# Redesigning a nanobody against a Synechococcus cAMP phosphodiesterase

The target was a cAMP phosphodiesterase from an unclassified Synechococcus, possibly a single domain of it: MRKYFFSVALLANSLLFGSAPVLAQSAAGGTKPATANDINTYMTISIVTFCEARGQGISFDKSIPVALAGQASAVFQKHGGVVPGSSQPLTEEQFFKTSPFMLVGGAMKVCKDQVPADQQKKFEKAAAELKARSKK

The starting nanobody, numbered sequentially along the chain: EVQLVESGGGLVQTGDSLRLSCAASGSTTSGILSAWFRQAPGKQRELVARVNIFGKTEYADFAKVRFTISRDTAKQTVYLQMSSLRPEDTAVYYCAVSSVYKDYWGQGTQVTVSS

Predicted complex (target, then binder):
């Protein structure tokens, strides 16, 4: 029996965009940093959208990205990813990794019955751990 | 930053009514939940009533019949209508507003109900 291994030459693809020229990469007059009030408004809209999507029978997993899509458009196209409390602009990856926690937290206050029981427990555990670490 | 100012407290007699008001000032901030809490001397702060941005209300058992929470979003004001007041309703009443990221509290207004 011949063992034949296909060796696919995958380059370790560390595409480092991080060396973008430091000169003039600030918003070239097209975007403005988001304020805390902007971000609060966008997340409030996302929470309302999530609650309505759930009420229309859209699954939890689909309702999250649907609710965040408009906020993502504003954060990146209007504000260049620049949000309060961050020294660097957010990437889309960072936004979609972190925003669901805040969205579910808001949904727990506004439409808790639309959050599946396992997701409620997951949120409560994560929130308790975060609170314990940031007590000071 | 949002600042909350309660008003409408005072000394009243058993059976009286009071309306508490909570005005928000400062930067406009989208609140997702508004509430009234109270704290009697030597007791823990307790929820009285809350209302969300859909207008859904929830009440503590002691408040369900006698108290009504409402809001006027145009004035950024939250109300607590209290009826049939009893001595056990004597407490400092606090307004609270939650945004997605932060909870805001008023300084409180004293309600004292005499026999």
């Amino acid at each position: 029996m011949r063992k034949y291994f296909f060796s696919v030459a995958l380059l370790a693809n560390s595409l480092l965009f991080g060396s973008a020229p430091v000169l003039a990469q600030s918003a070239a007059g097209g975007t403005k940093p988001a304020t805390a009030n902007d971000i609060n408004t966008y997340m409030t809209i996302s929470i309302v959208t999530f609650c309505e999507a759930r009420g229309q029978g859209i699954s939890f997993d689909k309702s999250i990205p649907v609710a965040l899509a408009g906020q993502a458009s504003a954060v990146f196209q209007k504000h260049g990813g620049v949000v309060p409390g961050s020294s660097q602009p957010l990437t889309e990856e960072q936004f979609f990794k972190t925003s669901p926690f805040m969205l579910v937290g808001g949904a727990m206050k506004v439409c808790k019955d639309q959050v599946p029981a396992d997701q409620q427990k997951k949120f409560e555990k994560a929130a308790a751990e975060l609170k314990a670490r940031s007590k000071k | 930053e949002v600042q909350l100012v309660e008003s409408g407290g005072g000394l009243v007699q058993t059976g009286d009514s009071l309306r508490l008001s909570c005005a928000a000032s400062g930067s406009t901030t989208s609140g997702i939940l508004s509430a009234w809490f109270r704290q009697a001397p030597g007791k823990q702060r307790e929820l009285v009533a809350r209302v969300n941005i859909f207008g859904k209300t929830e009440y503590a058992d002691f408040a369900k019949v006698r108290f009504t929470i409402s809001r006027d979003t145009a004035k950024q004001t939250v109300y607590l209508q209290m009826s049939s007041l009893r001595p056990e309703d004597t407490a400092v009443y606090y307004c609270a507003v939650s945004s997605v990221y932060k909870d805001y509290w008023g300084q409180g207004t004293q309600v004292t109900v005499s026999s």

Nothing here was measured: the structures and outcomes alike are computed predictions.

## 1. Ile32Asp + Phe54Ser

Ile32Asp + Phe54Ser was predicted to render the binder far less potent than the starting design. In the binder, Ile32 of CDR1 had rested against target Thr44, Lys109 and Val110, and Phe54 of CDR2 against target Val48, Cys51 and Val110. No reliable pose emerged, plausibly because small polar side chains suit this largely hydrophobic surface poorly. Both substitutions were dropped.

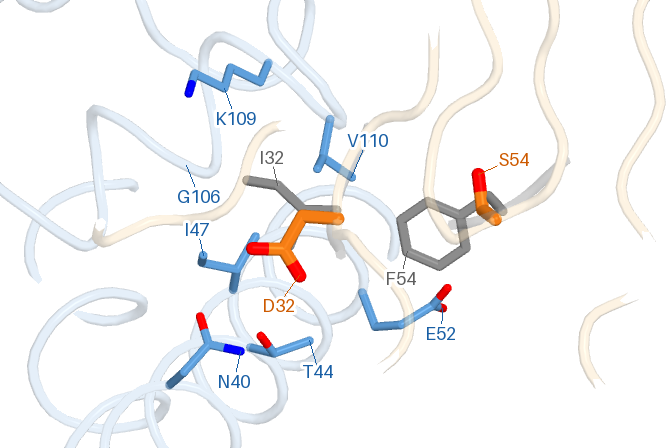
Ile32Asp + Phe54Ser laid onto the earlier pose, with old side chains gray, new ones orange and target residues, including Thr44, Lys109 and Val110, blue. Dashes in these pictures mark polar contacts in a single prediction; the text counts only contacts that most of the models share.

## 2. Phe54Leu + Ser99Leu

Carrying Phe54Leu + Ser99Leu, the binder formed a far stronger predicted interaction and became the best design so far. Leu54 kept the ring's target partners, Val48, Cys51 and Val110. In CDR3, Leu99 settled against target Asn40, which serine had only grazed. A better aliphatic fit at 54 or more buried surface at 99 could explain the gain.

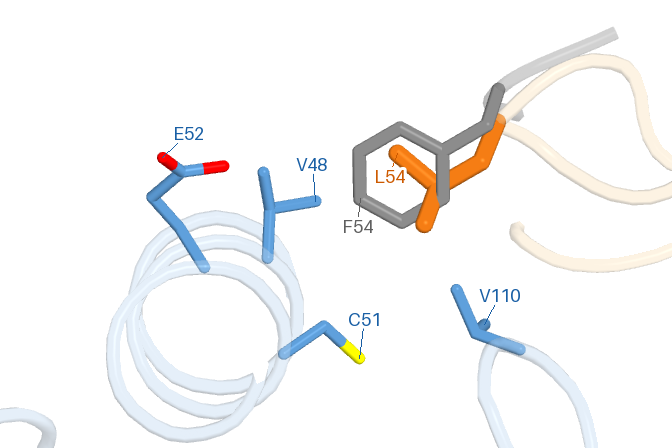
Phe54Leu beside target Val48, Cys51 and Val110.

## 3. Asn52His + Leu54Ile

With Asn52His + Leu54Ile, the binder was predicted to grip far worse, and neither was kept. Its Asn52 had hydrogen bonded to the backbone of target Lys109 and Val110. The variant could not be placed with confidence. Histidine's larger ring may have crowded that backbone, or isoleucine's earlier branch may have fitted badly where leucine lay.

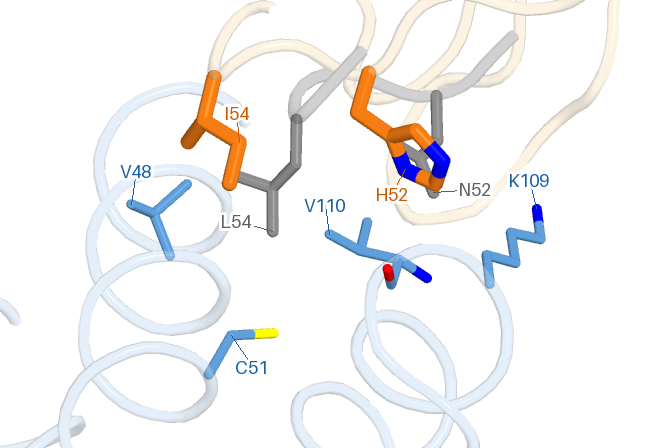
Asn52His + Leu54Ile near target Val48, Cys51, Lys109 and Val110.

## 4. Thr29Ala + Tyr101Phe

Thr29Ala + Tyr101Phe, placed in the best design so far, left predicted binding about where it was, so the pair was set aside. Binder Phe101 met the same target residues as tyrosine, Ile39, Asn40, Met43 and Met102, suggesting that the ring mattered more than its hydroxyl. Binder residue 29 only skimmed the target in either form.

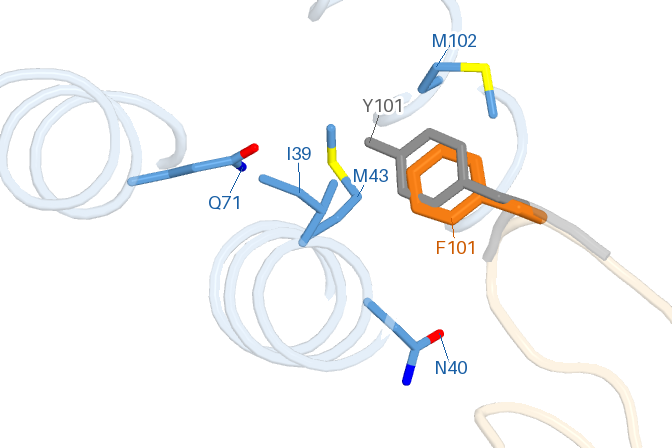
Tyr101Phe among target Ile39, Asn40, Met43 and Met102.

## 5. Asn52Thr + Leu99Asn + Tyr101Trp

Where Asn52Thr + Leu99Asn + Tyr101Trp was introduced, predicted affinity climbed, and all three were carried forward. Trp101 hydrogen bonded to the backbone of target Ala36 and lay against Ala36, Ile39, Pro84 and Met102. Thr52 gave up asparagine's hydrogen bonds but still touched target Val110, while Asn99 stayed against target Asn40. The broad indole, which carries a hydrogen bond donor, may have helped, though its share was not isolated.

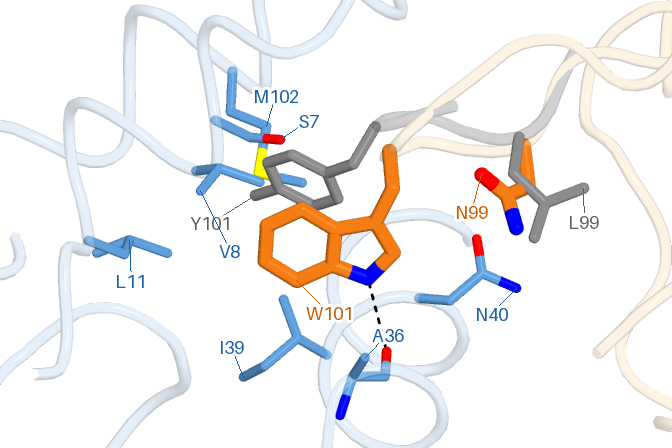
Leu99Asn + Tyr101Trp near target Ala36, Ile39, Asn40 and Met102, with the old binder laid onto the new pose.

## 6. Thr29Lys + Val100Asp + Tyr104Leu

Thr29Lys + Val100Asp + Tyr104Leu made the binder far less potent in the prediction and was discarded. No dependable pose remained. Binder Thr29 had hydrogen bonded to target Asn37, and Val100 had nestled against target Asn40, Met43 and Met102, while Tyr104 had no consistent partner. Burying aspartate's charge between methionines is one likely cost.

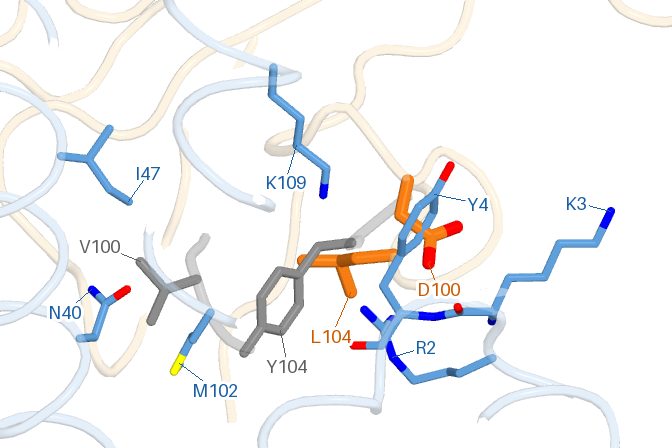
Val100Asp + Tyr104Leu overlaid on the earlier pose, with target Asn40, Ile47, Met102 and Lys109.

## 7. Gly55Asp + Trp101Phe

Carrying Gly55Asp + Trp101Phe, the binder formed a modelled interaction that roughly matched the best design so far, which stayed in place. Binder residue 55 made no lasting contact either way. Phe101 lost the hydrogen bond to target Ala36 but covered Ala36, Ile39 and Asn40, hinting that the bond was dispensable.

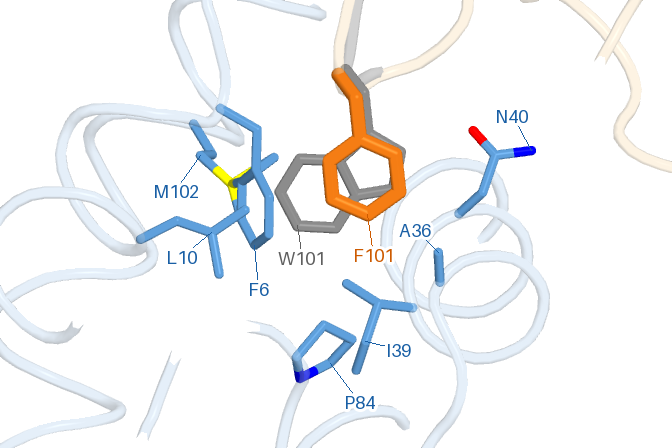
Trp101Phe with target Ala36, Ile39, Asn40, Pro84 and Met102.

## 8. Ser27Ala + Asp103Tyr + Tyr104Ile

With Ser27Ala + Asp103Tyr + Tyr104Ile, the binder's predicted grip was far worse, and the set was dropped. Its Asp103 had formed a salt bridge with target Lys109, which neutral tyrosine cannot replace. That loss may explain why no convincing pose appeared, although binder Ser27, which had brushed target Asn37, and Tyr104 changed too.

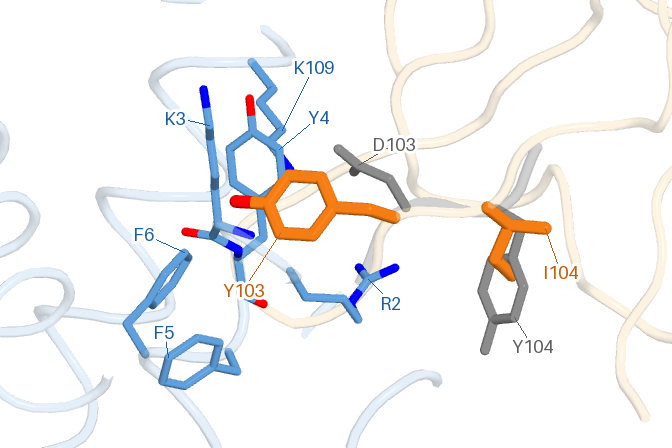
Asp103Tyr + Tyr104Ile laid onto the earlier pose, with target Lys109 and Arg2 through Phe6.

## 9. Leu54Arg + Tyr104Trp

Leu54Arg + Tyr104Trp shifted predicted binding sharply for the worse and was not retained. Arg54 gained a salt bridge to target Glu52 but left Val48. Elsewhere, binder Asn99 gained hydrogen bonds, while Val100 and Trp101 lost theirs to target Asn40 and Ala36. New polar contacts apparently did not repay the disruption, to which Trp104 may have contributed without steadily touching the target.

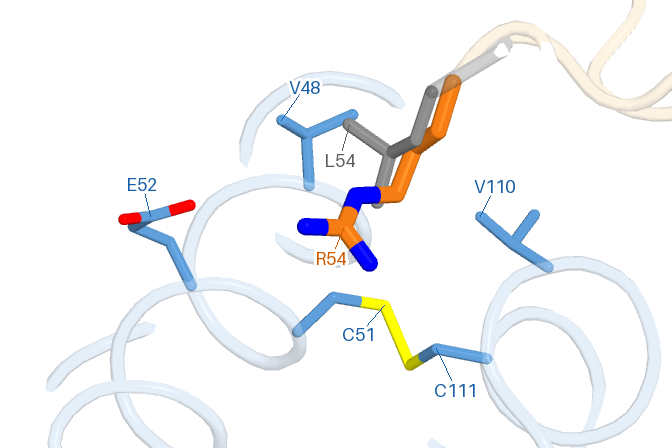
Leu54Arg beside target Val48, Cys51, Glu52 and Val110.

## 10. Ser27Asn + Ile32Arg

Where Ser27Asn + Ile32Arg was made, computed affinity fell steeply, and both were discarded. Binder Ser27 was peripheral, whereas Ile32 had sat among target Thr44, Ile47, Gly106, Lys109 and Val110. The new pose was uncertain, but a long, positive arginine would probably fit poorly in this snug site beside a lysine.

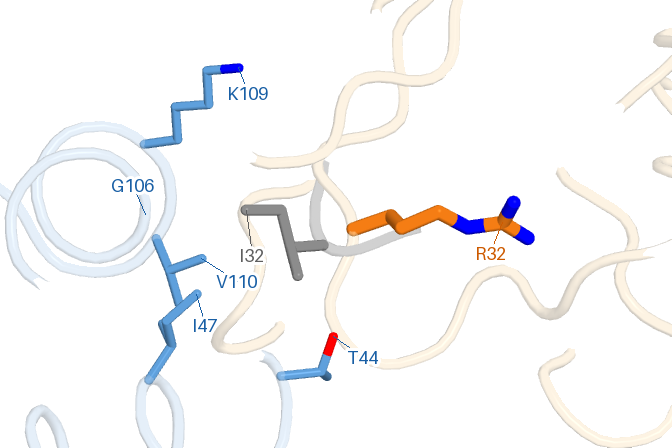
Ile32Arg overlaid on the earlier pose among target Thr44, Ile47, Gly106, Lys109 and Val110.

## 11. Ile53Val + Tyr104Arg

Ile53Val + Tyr104Arg was expected to leave the binder far less potent, so neither was kept. Val53 touched target Val110 as isoleucine had, and binder residue 104 still lacked a steady partner, yet the pose shifted. These contacts do not explain the loss.

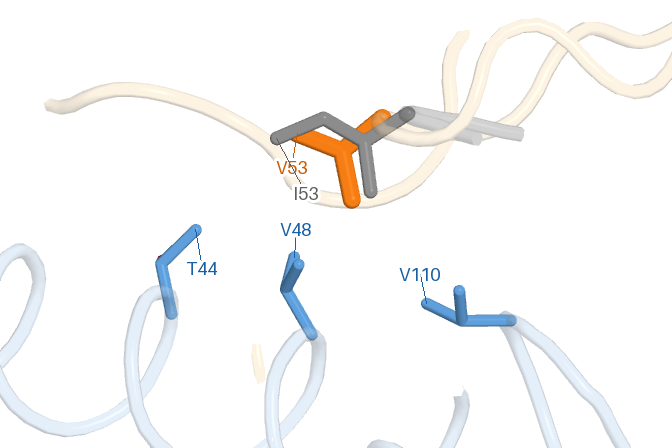
Ile53Val near target Thr44, Val48 and Val110.

## 12. Ile53Phe + Tyr104Pro

Carrying Ile53Phe + Tyr104Pro, the binder formed a far weaker predicted interaction, and the pair was dropped. There was no trustworthy pose to inspect. Phenylalanine may have been too bulky against target Val110, or proline may have distorted the base of CDR3. Every replacement of binder Tyr104 had accompanied a large loss, suggesting a role in supporting that loop, though it never changed alone.

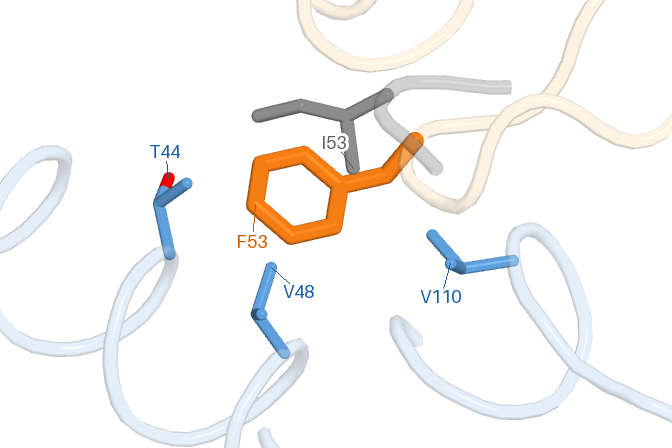
Ile53Phe laid onto the earlier pose beside target Thr44, Val48 and Val110.

## 13. Thr29Ala + Trp101Phe

With Thr29Ala + Trp101Phe, the binder was predicted to grip better and became the best design so far. Ala29 lost threonine's hydrogen bond to target Asn37, but its neighbour Thr28 now lay against target Ala36, Asn37 and Asn40. Phe101 covered target Ala36, Ile39, Asn40 and Met102. CDR1 may have settled more favorably beside the smaller ring. Ala29 and Phe101 had brought no gain in design 4, so the surrounding sequence seems to have mattered.

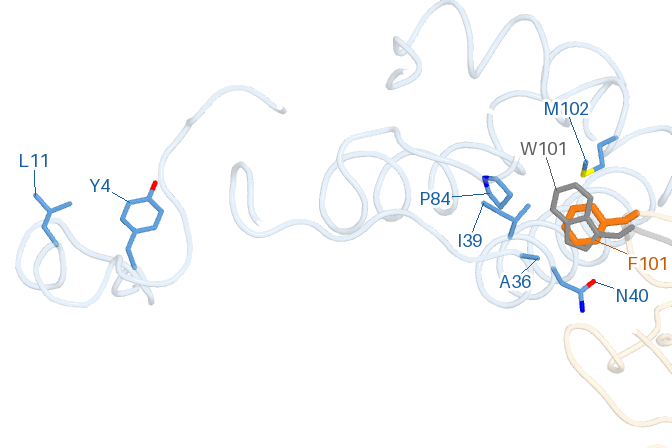
Trp101Phe among target Ala36, Ile39, Asn40 and Met102.

## 14. Ile32Asp + Ser98Glu

Ile32Asp + Ser98Glu, placed in that design, greatly weakened modelled binding and was discarded. Binder Ser98 had rested on target Lys109, so an acid might seem a good match, but no reliable pose was found. As in design 1, aspartate probably cost position 32 its nonpolar fit against target Thr44 and Val110. Glutamate's own effect remained unknown.

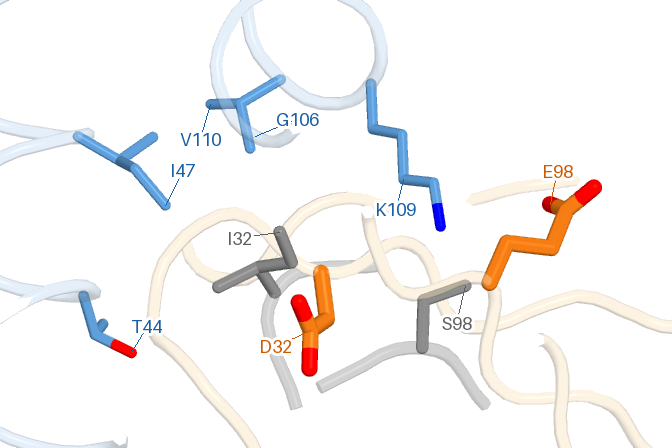
Ile32Asp + Ser98Glu overlaid on the earlier pose near target Thr44, Gly106, Lys109 and Val110.

## 15. Ser27Gly + Ser30Thr + Ser98Arg

Where Ser27Gly + Ser30Thr + Ser98Arg was introduced, predicted affinity dropped sharply, and none was kept. Thr30 preserved a backbone hydrogen bond to target Asn40, but Arg98 brought a positive charge close to target Lys109. Binder Thr28 also lost its packing. Charge repulsion is a plausible cause, as is a CDR1 loosened by glycine.

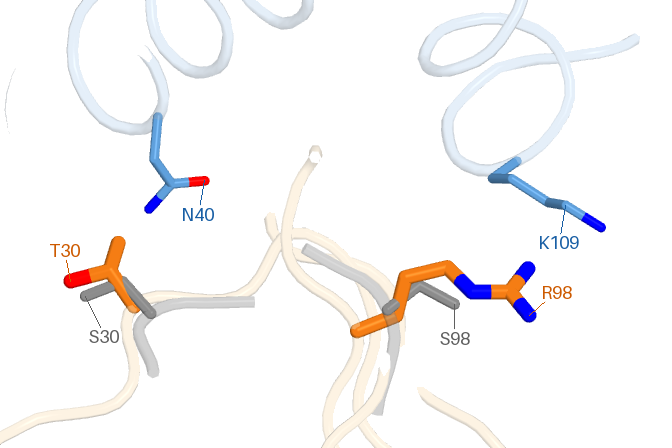
Ser30Thr + Ser98Arg with target Asn40 and Lys109.

## 16. Leu54Phe + Ser98Tyr

Leu54Phe + Ser98Tyr was predicted to render the binder far less potent and was set aside. Phe54 reached target Val48 and Cys51, but both it and binder Ile53 lost touch with target Val110. Tyr98 stayed against target Lys109, while binder Ser30 lost its hydrogen bond to target Asn40. Either larger side chain may have kept the loops from seating closely.

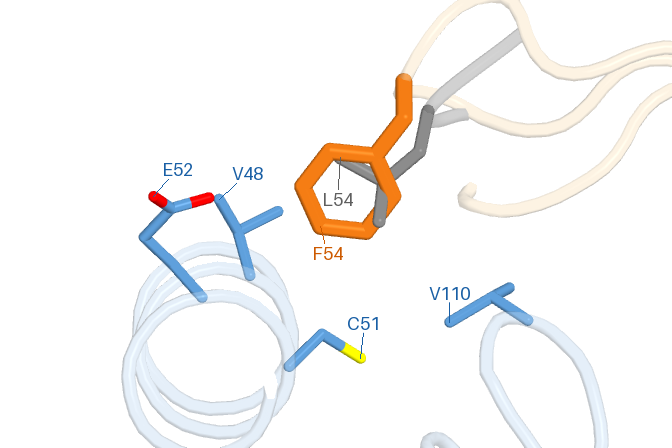
Leu54Phe near target Val48, Cys51 and Val110.

## 17. Thr52Asn + Phe101Gly

Carrying Thr52Asn + Phe101Gly, the binder formed a far weaker computed interaction, and both were dropped. Asn52 regained a hydrogen bond to the backbone of target Val110, but Gly101 lost the ring's hold on target Ala36, Ile39, Asn40 and Met102. Since earlier designs had tolerated Asn52, the missing ring is the likelier cause.

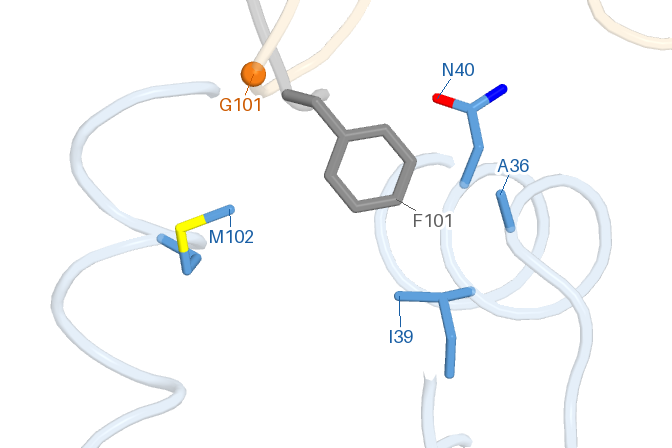
Phe101Gly beside target Ala36, Ile39, Asn40 and Met102.

## 18. Ser27Asn + Val100Met

With Ser27Asn + Val100Met, the binder was expected to grip far worse, and neither was retained. Met100 kept its backbone hydrogen bond to target Asn40 but traded packing against Asn40 and Thr44 for Ile47 and Gly106. Binder Asn27 found no steady partner, and Thr28 lost its packing. The longer methionine may have extended its reach at the expense of CDR1's fit.

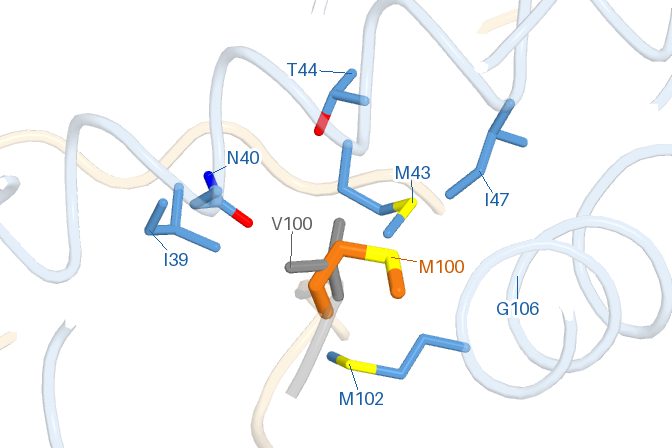
Val100Met among target Asn40, Met43, Ile47, Met102 and Gly106.

## The resulting nanobody

Design 13 was the best overall, with a confidently modelled interface and far better predicted binding than the start. It carried Thr29Ala + Asn52Thr + Phe54Leu + Ser99Asn + Tyr101Phe.

Its sequence: EVQLVESGGGLVQTGDSLRLSCAASGSTASGILSAWFRQAPGKQRELVARVTILGKTEYADFAKVRFTISRDTAKQTVYLQMSSLRPEDTAVYYCAVSNVFKDYWGQGTQVTVSS

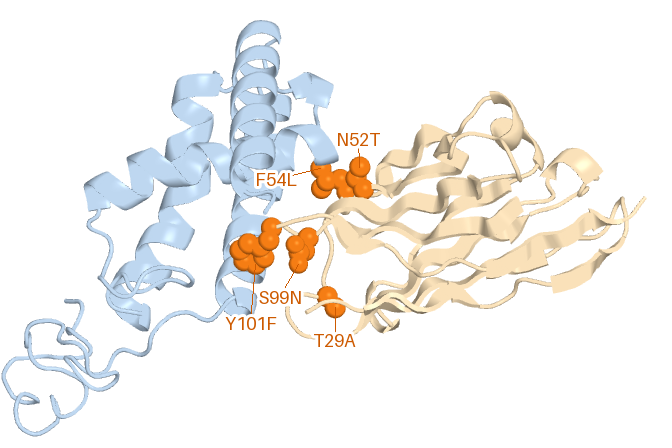
The final complex, with the target pale blue, the binder pale orange and side chains that differ from the start as orange spheres.

## What this target wants from a binder

The predictions favored compact, nonpolar side chains against the target's helices. Binder Ile32 and Leu54, with Thr52 and Ile53 alongside, covered the patch around target Thr44, Val48, Cys51 and Val110. Valine at binder position 100 and an aromatic ring at 101 suited the surface around target Ile39, Met43 and Met102.

The favored polar contacts were hydrogen bonds from the backbones of binder Ser30 and Val100 to target Asn40, and a salt bridge from binder Asp103 to target Lys109, with a small serine at 98 beside that lysine.

The predictions disfavored designs with charge at binder positions 32, 54 or 100, larger residues at 98 or 100, no ring at 101, or a replacement for Asp103 or Tyr104. Because substitutions always came in groups, these preferences are inferences about individual positions. Overall, they point to preserving close packing, since a new salt bridge or hydrogen bond was no guarantee of better predicted binding.